Substitutions in a nanobody against a Rhodococcus transcriptional regulator

The target is a transcriptional regulator from Rhodococcus, possibly one domain of it: MSADSDLPRHPLLGLDDVVHQKTRLAILTLLGDGIEVDFSFLRSTLGLTDGNLGRHLEILATAGYIAVRKSYNGRRVLSWVRITESGRLALAAEANALRALLHPFTAPLTPGGEQHPD

The starting nanobody, numbered sequentially along its chain: DVQLVESGGGLVQPGGSLRLSCAASGDIISKSAMGWYRQAPGKQRELVATITRTGTPLYADSVKGRFTISRDNAKNTVYLQMNSLRPEDTAVYYCNANLAVSGGETYDYWGQGTLVTVSS

Computed backbone of the complex, before any changes:
Amino acid sequence: MSADSDLPRHPLLGLDDVVHQKTRLAILTLLGDGIEVDFSFLRSTLGLTDGNLGRHLEILATAGYIAVRKSYNGRRVLSWVRITESGRLALAAEANALRALLHPFTAPLTPGGEQHPD
Amino acid sequence: DVQLVESGGGLVQPGGSLRLSCAASGDIISKSAMGWYRQAPGKQRELVATITRTGTPLYADSVKGRFTISRDNAKNTVYLQMNSLRPEDTAVYYCNANLAVSGGETYDYWGQGTLVTVSS
């Protein structure tokens, strides 16, 4: 059986597993305009444990979607997080993939262009 | 130490194609998100394409459908295939590796760049 050679990809397969996880999606949208925030701000805002947030930040950083820098205040180490250009692109691509996935179940969106094709 | 070396730039006519290569020293490619950036004369450097450590590509809108980023782990190399080239694609193209290290910090490494000129 060779039925799998030319099958169209389901729209779900176009979703980015790194971005699509609810916590990581929330992190990226929170950082969306390129603000730099520290670890404590993210933890408090998202209601996460230190370990859970740390793991998600590691996954995002490994993908190149966030930049993380360390700073020192006496003996304390502060982690500062911002979205990268790659992360902003990935977030936009995820939003487009979700829109395509959900299109059959929603009303048509208002067109963003100035012209109406015939 | 990480060393990124680009090659494949040159002069090409509009509508033509070029393939850029980026070779990395050591095992950096398997551990990094990789990217191509470009800087045209008088402009800020801009993102062209990235590919995650696991192979997911992303493109700037200006190059979607014309450019393809890929990686070849066997050759320790990242490529940018550029088709249907336009004069506005003229720039120096830079390879980038974004490495996340233990402890969570991230680092960017850059190549020296390769010039692409699209002119009739």
């Amino acid at each position: 059986m060779s039925a799998d050679s030319d099958l169209p990809r389901h729209p779900l397969l176009g979703l980015d597993d790194v971005v699509h996880q609810k916590t990581r999606l929330a992190i990226l949208t929170l950082l969306g305009d390129g603000i730099e925030v520290d670890f404590s701000f993210l933890r408090s805002t998202l209601g996460l444990t230190d370990g859970n947030l740390g793991r998600h930040l590691e996954i995002l950083a490994t993908a190149g979607y966030i930049a993380v820098r360390k700073s020192y205040n006496g003996r304390r180490v502060l982690s500062w997080v911002r979205i990268t250009e790659s992360g902003r692109l990935a977030l936009a691509a995820e939003a487009n993939a979700l829109r395509a996935l959900l299109h059959p179940f929603t009303a048509p969106l208002t067109p963003g262009g100035e012209q109406h094709p015939d | 130490d990480v060393q990124l070396v680009e090659s494949g730039g040159g002069l090409v006519q509009p509508g033509g194609s070029l393939r850029l290569s980026c070779a990395a020293s050591g095992d950096i490619i398997s551990k990094s998100a990789m990217g191509w950036y470009r800087q045209a004369p008088g402009k800020q450097r801009e993102l062209v394409a990235t590919i995650t450590r696991t192979g997911t590509p992303l493109y700037a809108d200006s190059v979607k459908g014309r450019f393809t980023i890929s990686r070849d782990n066997a050759k320790n190399t990242v490529y940018l295939q550029m088709n249907s080239l336009r004069p506005e694609d003229t720039a120096v193209y830079y390879c980038n590796a974004n490495l996340a290290v233990s402890g969570g910090e991230t680092y960017d490494y850059w190549g020296q760049g390769t010039l692409v000129t699209v002119s009739s």

All structures and effects of substitutions described here are computed predictions, not measurements.

Problem: The first mutant changes the binder's glycine 104 to serine. This CDR3 glycine only grazes target Ala61 and Val68. Would the substitution compromise the binder's hold?

Solution: Yes, the predicted hold weakens, and the starting design remains the running best. The mutant has no reliably modelled position on the target. Glycine may permit a loop shape that serine disfavors.

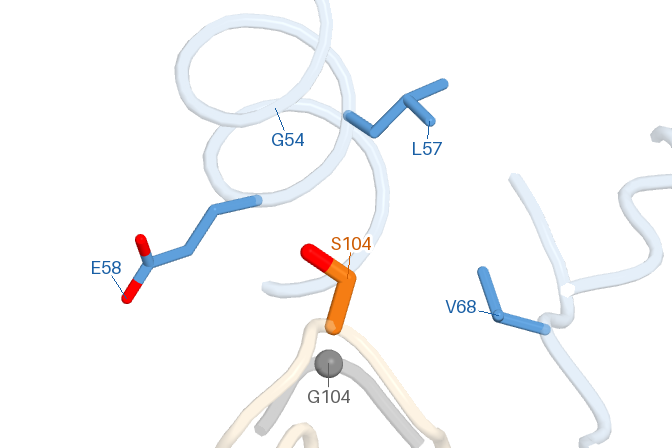
Glycine 104 to serine, with the old residue gray, the new one orange, and target Gly54, Leu57, Glu58 and Val68 blue. Here and below, any dashes link polar atoms that lie close in one sampled model; the text goes by what most predictions agree on, which may be fewer bonds.

Problem: In the binder's CDR3, Ala100 rests against target Ala61. Does changing alanine 100 to valine help or hurt?

Solution: It helps predicted binding, and this mutant becomes the running best. Val100 still meets target Ala61, and its larger nonpolar side chain probably fits more snugly. Elsewhere, binder Thr106 trades target Ala61 for Ala67, and binder Thr52 loses contact with target Tyr65.

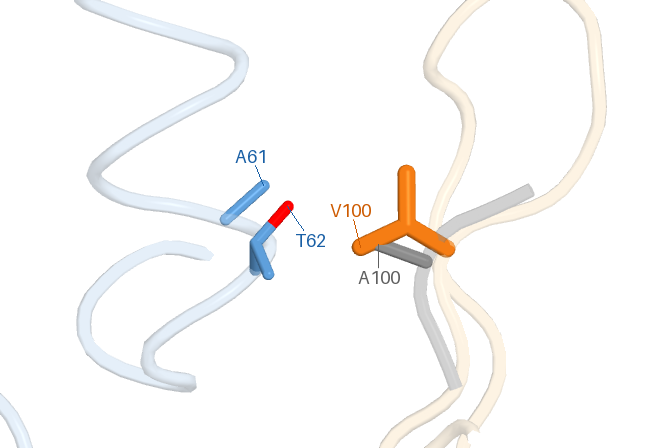
Alanine 100 to valine, beside target Ala61 and Thr62.

Problem: The binder's Tyr107, in CDR3, makes no consistent contact with the target. How does changing tyrosine 107 to arginine affect the bound state?

Solution: The modelled bound state is stabilised, and Arg107 is kept. Arginine makes no lasting target contact either, although binder Thr106 regains target Ala61. The benefit may be indirect, through loop shape.

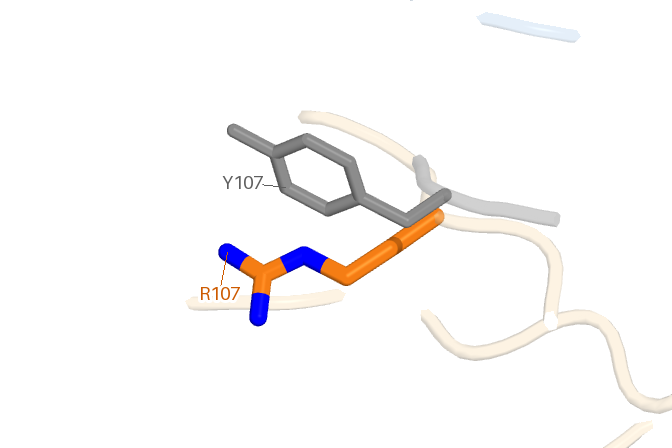
Tyrosine 107 to arginine, with no target residue near enough to draw.

Problem: The binder's Glu105, in CDR3, lies against target Arg69 and Lys70 and hydrogen-bonds to the Lys70 backbone. What happens to binding on changing glutamate 105 to glutamine?

Solution: Predicted binding decreases sharply, so glutamate stays. No dependable complex emerges. Glutamine is similar in size but neutral, which suggests that negative charge matters beside these two basic residues.

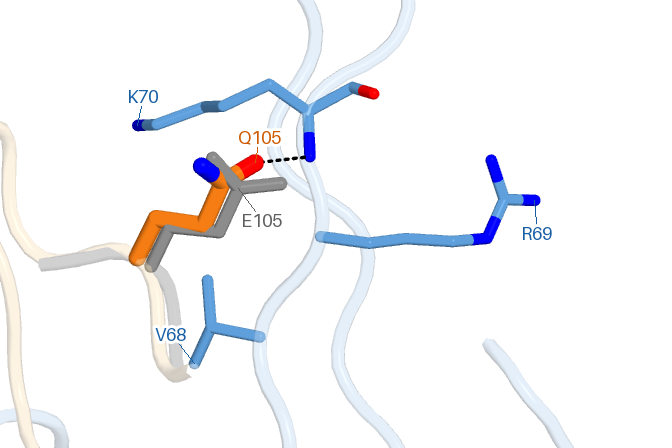
Glutamate 105 to glutamine, beside target Val68, Arg69 and Lys70.

Problem: This mutant changes the binder's glycine 103 to tyrosine and threonine 106 to lysine, both in CDR3. The Gly103 backbone hydrogen-bonds to target Lys70. Thr106 touches target Ala61, Ala67 and Val68, and both its backbone and side chain hydrogen-bond to the Val68 backbone. Would the pair strengthen the grip?

Solution: No, the predicted grip is far weaker, and neither is kept. The binder's placement becomes uncertain. Losing the threonine hydroxyl could be responsible, but so could adding a bulky ring to the loop.

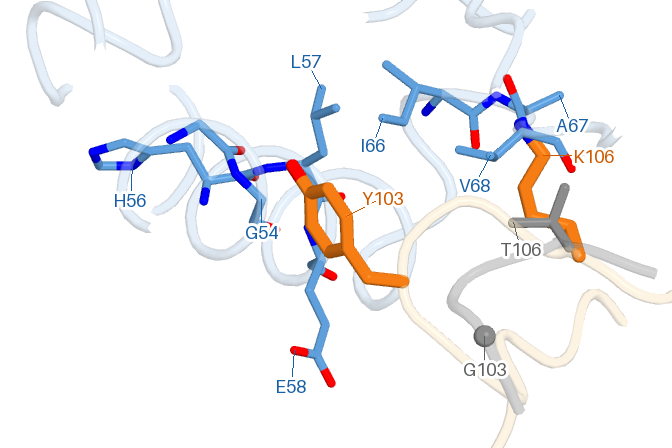
Glycine 103 to tyrosine and threonine 106 to lysine, overlaid on the earlier pose near target Leu57, Ala67 and Val68.

Problem: Binder Val100 now contacts target Ala61 and Thr62, while binder Thr106 hydrogen-bonds to the target strand at Val68. Is there any binding penalty from changing valine 100 to serine together with threonine 106 to leucine?

Solution: Yes, a large predicted penalty, and the running best stands. No convincing bound arrangement is found. Serine offers less nonpolar surface and leucine lacks a hydroxyl, so either could contribute.

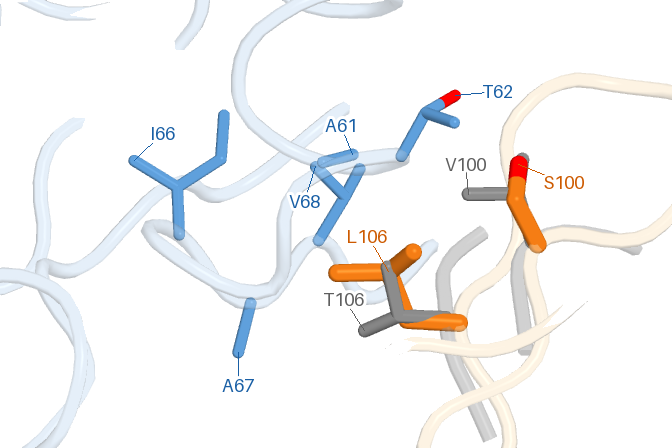
Valine 100 to serine and threonine 106 to leucine, overlaid on the earlier pose near target Ala61, Thr62 and Val68.

Problem: Would changing the binder's glutamate 105 to tryptophan, where it meets target Arg69 and Lys70, compromise the hold?

Solution: Yes, the hold is expected to suffer greatly, and the substitution is dropped. The mutant cannot be placed with confidence. A large neutral ring is probably a poor replacement for a carboxylate at this positively charged patch.

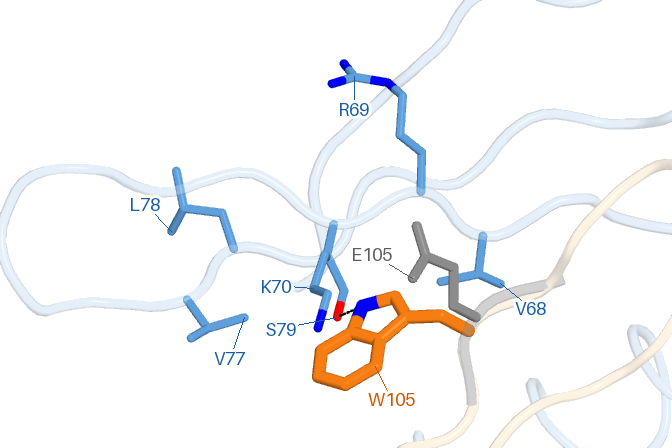
Glutamate 105 to tryptophan, with target residues including Arg69, Lys70, Val77 and Ser79.

Problem: Another mutant changes the binder's glutamate 105 to aspartate, at the same contact with target Arg69 and Lys70. Does that help or hurt?

Solution: It hurts predicted binding badly, and Glu105 remains. The modelled complex is unreliable. Aspartate keeps the charge but is one carbon shorter, so reach, perhaps to the target's Lys70 backbone, seems to matter too.

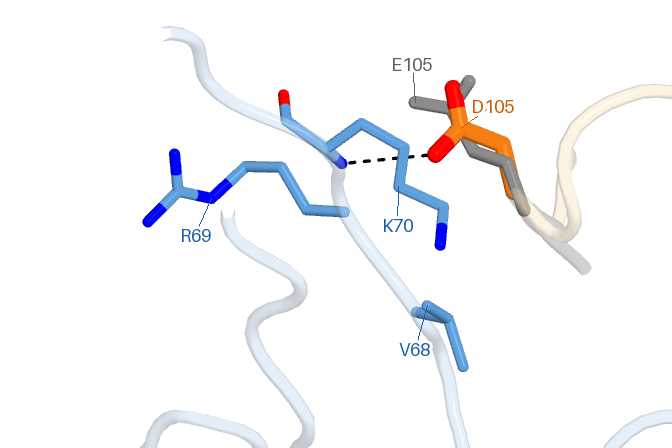
Glutamate 105 to aspartate, beside target Val68, Arg69 and Lys70.

Problem: The binder's Leu58, in CDR2, nestles against target Tyr65, Leu89 and Ala90, and its Val100 against target Ala61 and Thr62. How would you characterise the impact of leucine 58 to isoleucine plus valine 100 to glutamine?

Solution: The modelled bound state is strongly destabilised, and both are discarded. No clear binding position remains. Isoleucine's different branching may fit the hydrophobic patch poorly, or glutamine may be too polar; the effects cannot be separated.

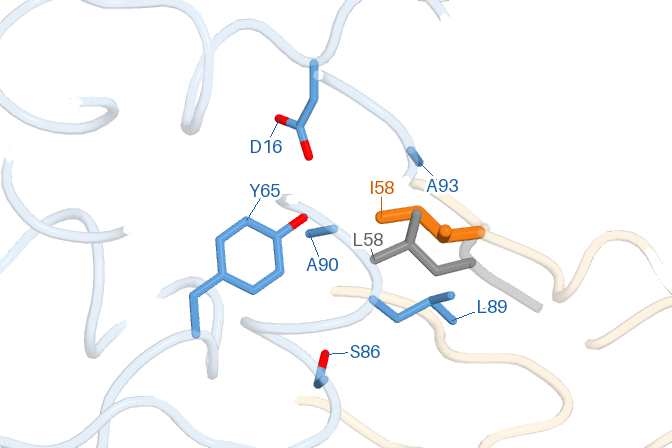
Leucine 58 to isoleucine, with target residues including Tyr65, Leu89 and Ala90.

Problem: Suppose the binder takes alanine 33 to leucine along with glutamate 105 to aspartate. Ala33, in CDR1, brushes target Thr62, Ala63 and Gly64, while the glutamate meets target Arg69 and Lys70. What happens to binding?

Solution: Predicted binding falls steeply, leaving the running best unchanged. There is no trustworthy complex to inspect. Asp105 is already very damaging alone, so this says little about Leu33.

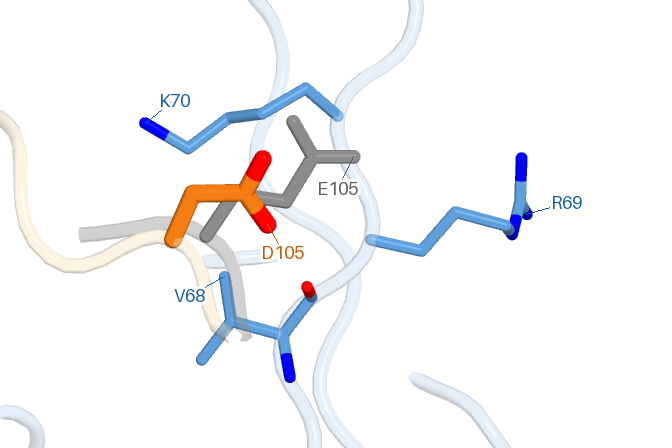
Glutamate 105 to aspartate in the double mutant, near target Val68, Arg69 and Lys70.

Problem: Would changing the binder's glutamate 105 to arginine, alongside target Arg69 and Lys70, strengthen the grip?

Solution: No, the computed grip weakens greatly, and glutamate is retained. The binder finds no well-defined position. Arginine puts a positive charge beside two others, making repulsion a plausible cause.

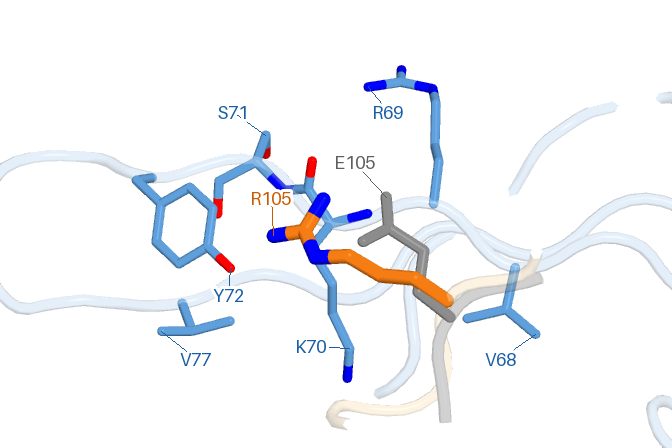
Glutamate 105 to arginine, overlaid on the earlier pose near target Arg69, Lys70, Ser71 and Tyr72.

Problem: The binder's Thr56, in CDR2, has no persistent partner on the target. Is there any penalty from changing threonine 56 to arginine?

Solution: None; it is a predicted bonus, and Arg56 joins the running best. It lies against target Asp16, forms a salt bridge with it, and hydrogen-bonds to the backbone of target Gly14. The long, positive side chain apparently reaches a loop that threonine cannot, outweighing a lost hydrogen bond from the binder's Leu47 backbone to target Glu85.

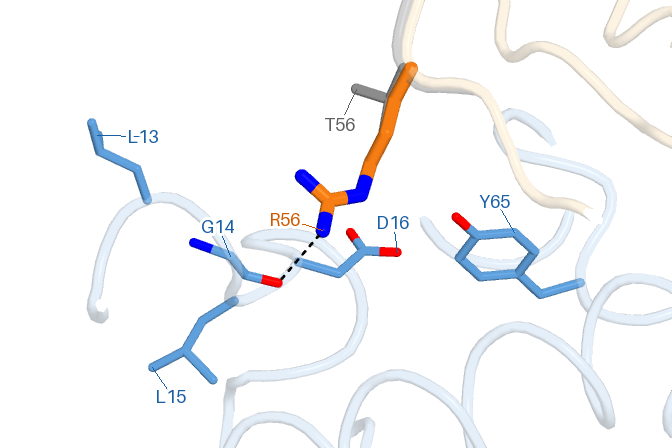
Threonine 56 to arginine, with target residues including Gly14, Asp16 and Tyr65.

Problem: Would changing the binder's valine 100 to tyrosine, where it touches target Ala61 and Thr62, compromise the hold?

Solution: Unlikely; the predicted hold stays about the same, and the running best keeps valine. Tyrosine retains target Ala61 and exchanges Thr62 for Glu58. The site seems to have room for a ring without rewarding the extra bulk.

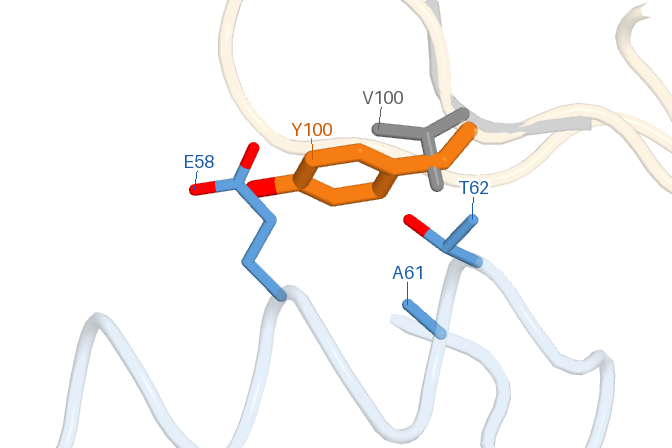
Valine 100 to tyrosine, beside target Glu58, Ala61 and Thr62.

Problem: This mutant changes asparagine 98 to histidine and glycine 103 to serine in the binder's CDR3. Asn98 only skims target Ala61 and Gly64, and the glycine's backbone hydrogen-bonds to target Lys70. Does the pair help or hurt?

Solution: It helps in the prediction, and both are carried forward. His98 sits against target Gly64 and Ala67 and hydrogen-bonds to the target's Ile66 backbone. Ser103 loses the bond to target Lys70 and scarcely meets it. The new contacts may outweigh that loss, but neither substitution is tested alone.

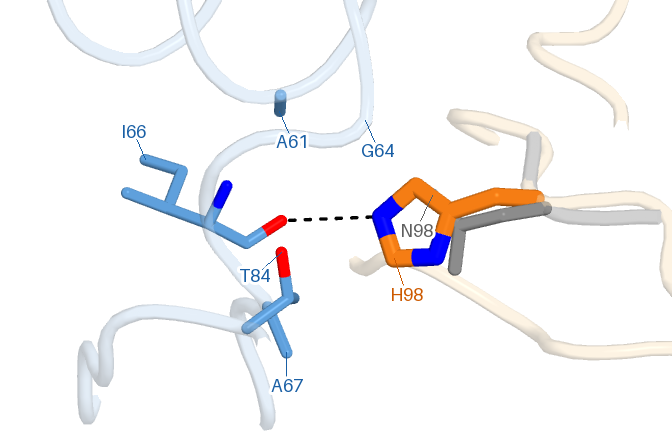
Asparagine 98 to histidine, with target residues including Gly64, Ile66 and Ala67.

Problem: Binder His98 engages target Gly64, Ile66 and Ala67, and binder Glu105 engages target Arg69 and Lys70. How do histidine 98 to leucine and glutamate 105 to glutamine together affect the bound state?

Solution: The modelled bound state is destabilised, so neither is adopted. Leu98 keeps target Gly64 but loses Ala67 and the Ile66 hydrogen bond, and binder Val100 loses target Thr62. Gln105 preserves glutamate's contacts here, though without its charge. Either the missing bond or the missing charge could explain the decline.

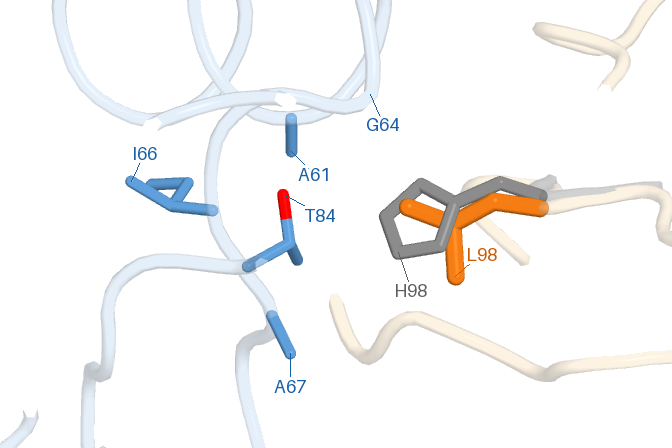
Histidine 98 to leucine, with target residues including Gly64, Ile66 and Ala67.

Problem: Consider alanine 33 to isoleucine with leucine 58 to glutamate in the binder. The alanine lightly touches target Thr62, Ala63 and Gly64, and the leucine rests on target Tyr65, Leu89 and Ala90. What happens to binding?

Solution: Predicted binding decreases greatly, and the pair is dropped. How the mutant would sit is unclear. A charge against a hydrophobic patch is probably costly, though added bulk at position 33 could also be responsible.

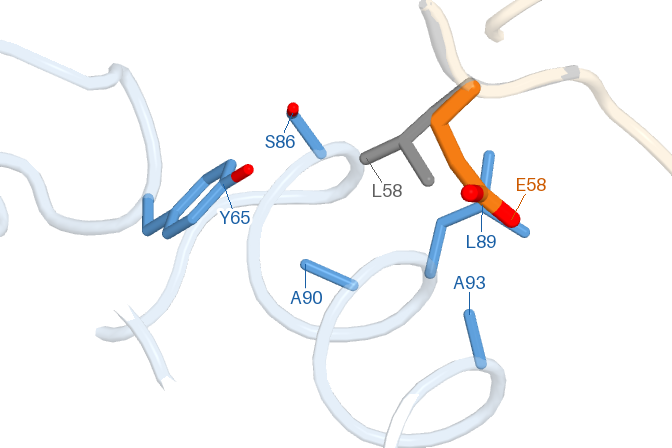
Leucine 58 to glutamate, overlaid on the earlier pose near target Tyr65, Leu89 and Ala90.

Problem: Would changing only the binder's alanine 33 to isoleucine, at its faint contact with target Thr62, Ala63 and Gly64, strengthen the grip?

Solution: No, the predicted grip is much weaker, and alanine stays. Ile33 presses on all three residues, but binder Thr50 loses its hydrogen bond to target Ser86, binder Leu58 trades target Tyr65 for Ser86, and binder Val100 loses target Thr62. The larger side chain probably acts as a wedge, gaining local contact while displacing its neighbors.

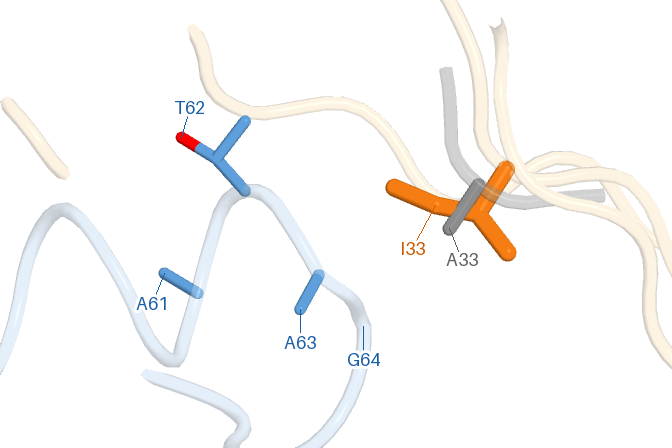
Alanine 33 to isoleucine, beside target Ala61, Thr62, Ala63 and Gly64.

The best design overall carries threonine 56 to arginine, asparagine 98 to histidine, alanine 100 to valine, glycine 103 to serine and tyrosine 107 to arginine. It is predicted to bind far better than the start, with a confidently modelled interface.

Its sequence: DVQLVESGGGLVQPGGSLRLSCAASGDIISKSAMGWYRQAPGKQRELVATITRTGRPLYADSVKGRFTISRDNAKNTVYLQMNSLRPEDTAVYYCNAHLVVSSGETRDYWGQGTLVTVSS

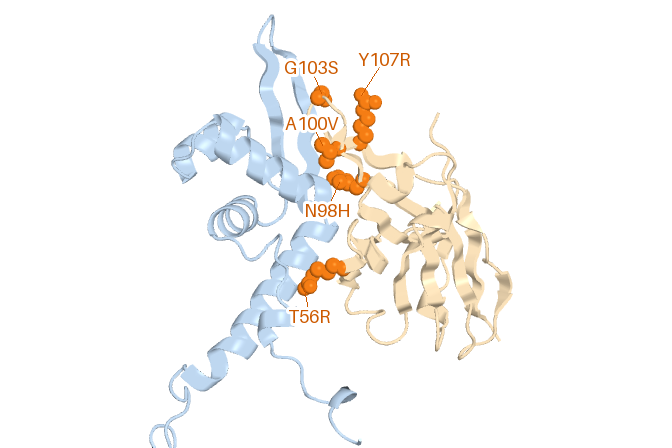
The final complex, with the target pale blue, the binder pale orange and side chains that differ from the start as orange spheres.

Against this target, the predictions favor a CDR3 that hydrogen-bonds along the target's strand backbone: binder His98 to Ile66, Thr106 to Val68 and Glu105 to Lys70. Position 105 appears to need both glutamate's charge and its length, while the support for His98 and Thr106 comes from contacts and double mutants. Position 100 favors more nonpolar surface than alanine offers against target Ala61, with valine sufficient. Arginine is preferred to tyrosine at 107, for reasons its contacts do not reveal.

Outside CDR3, the predictions favor a long, positive side chain at binder position 56, facing target Asp16. The modelled interface also rests on nonpolar binder Leu58 and framework Leu47 around target Leu89, the hydroxyl of binder Thr50 at target Ser86, and binder Arg53 against target Thr62. The predictions argue against bulk at binder position 33, serine in place of Gly104 and every tested replacement of Glu105, and they suggest caution in altering Leu58 or Thr106.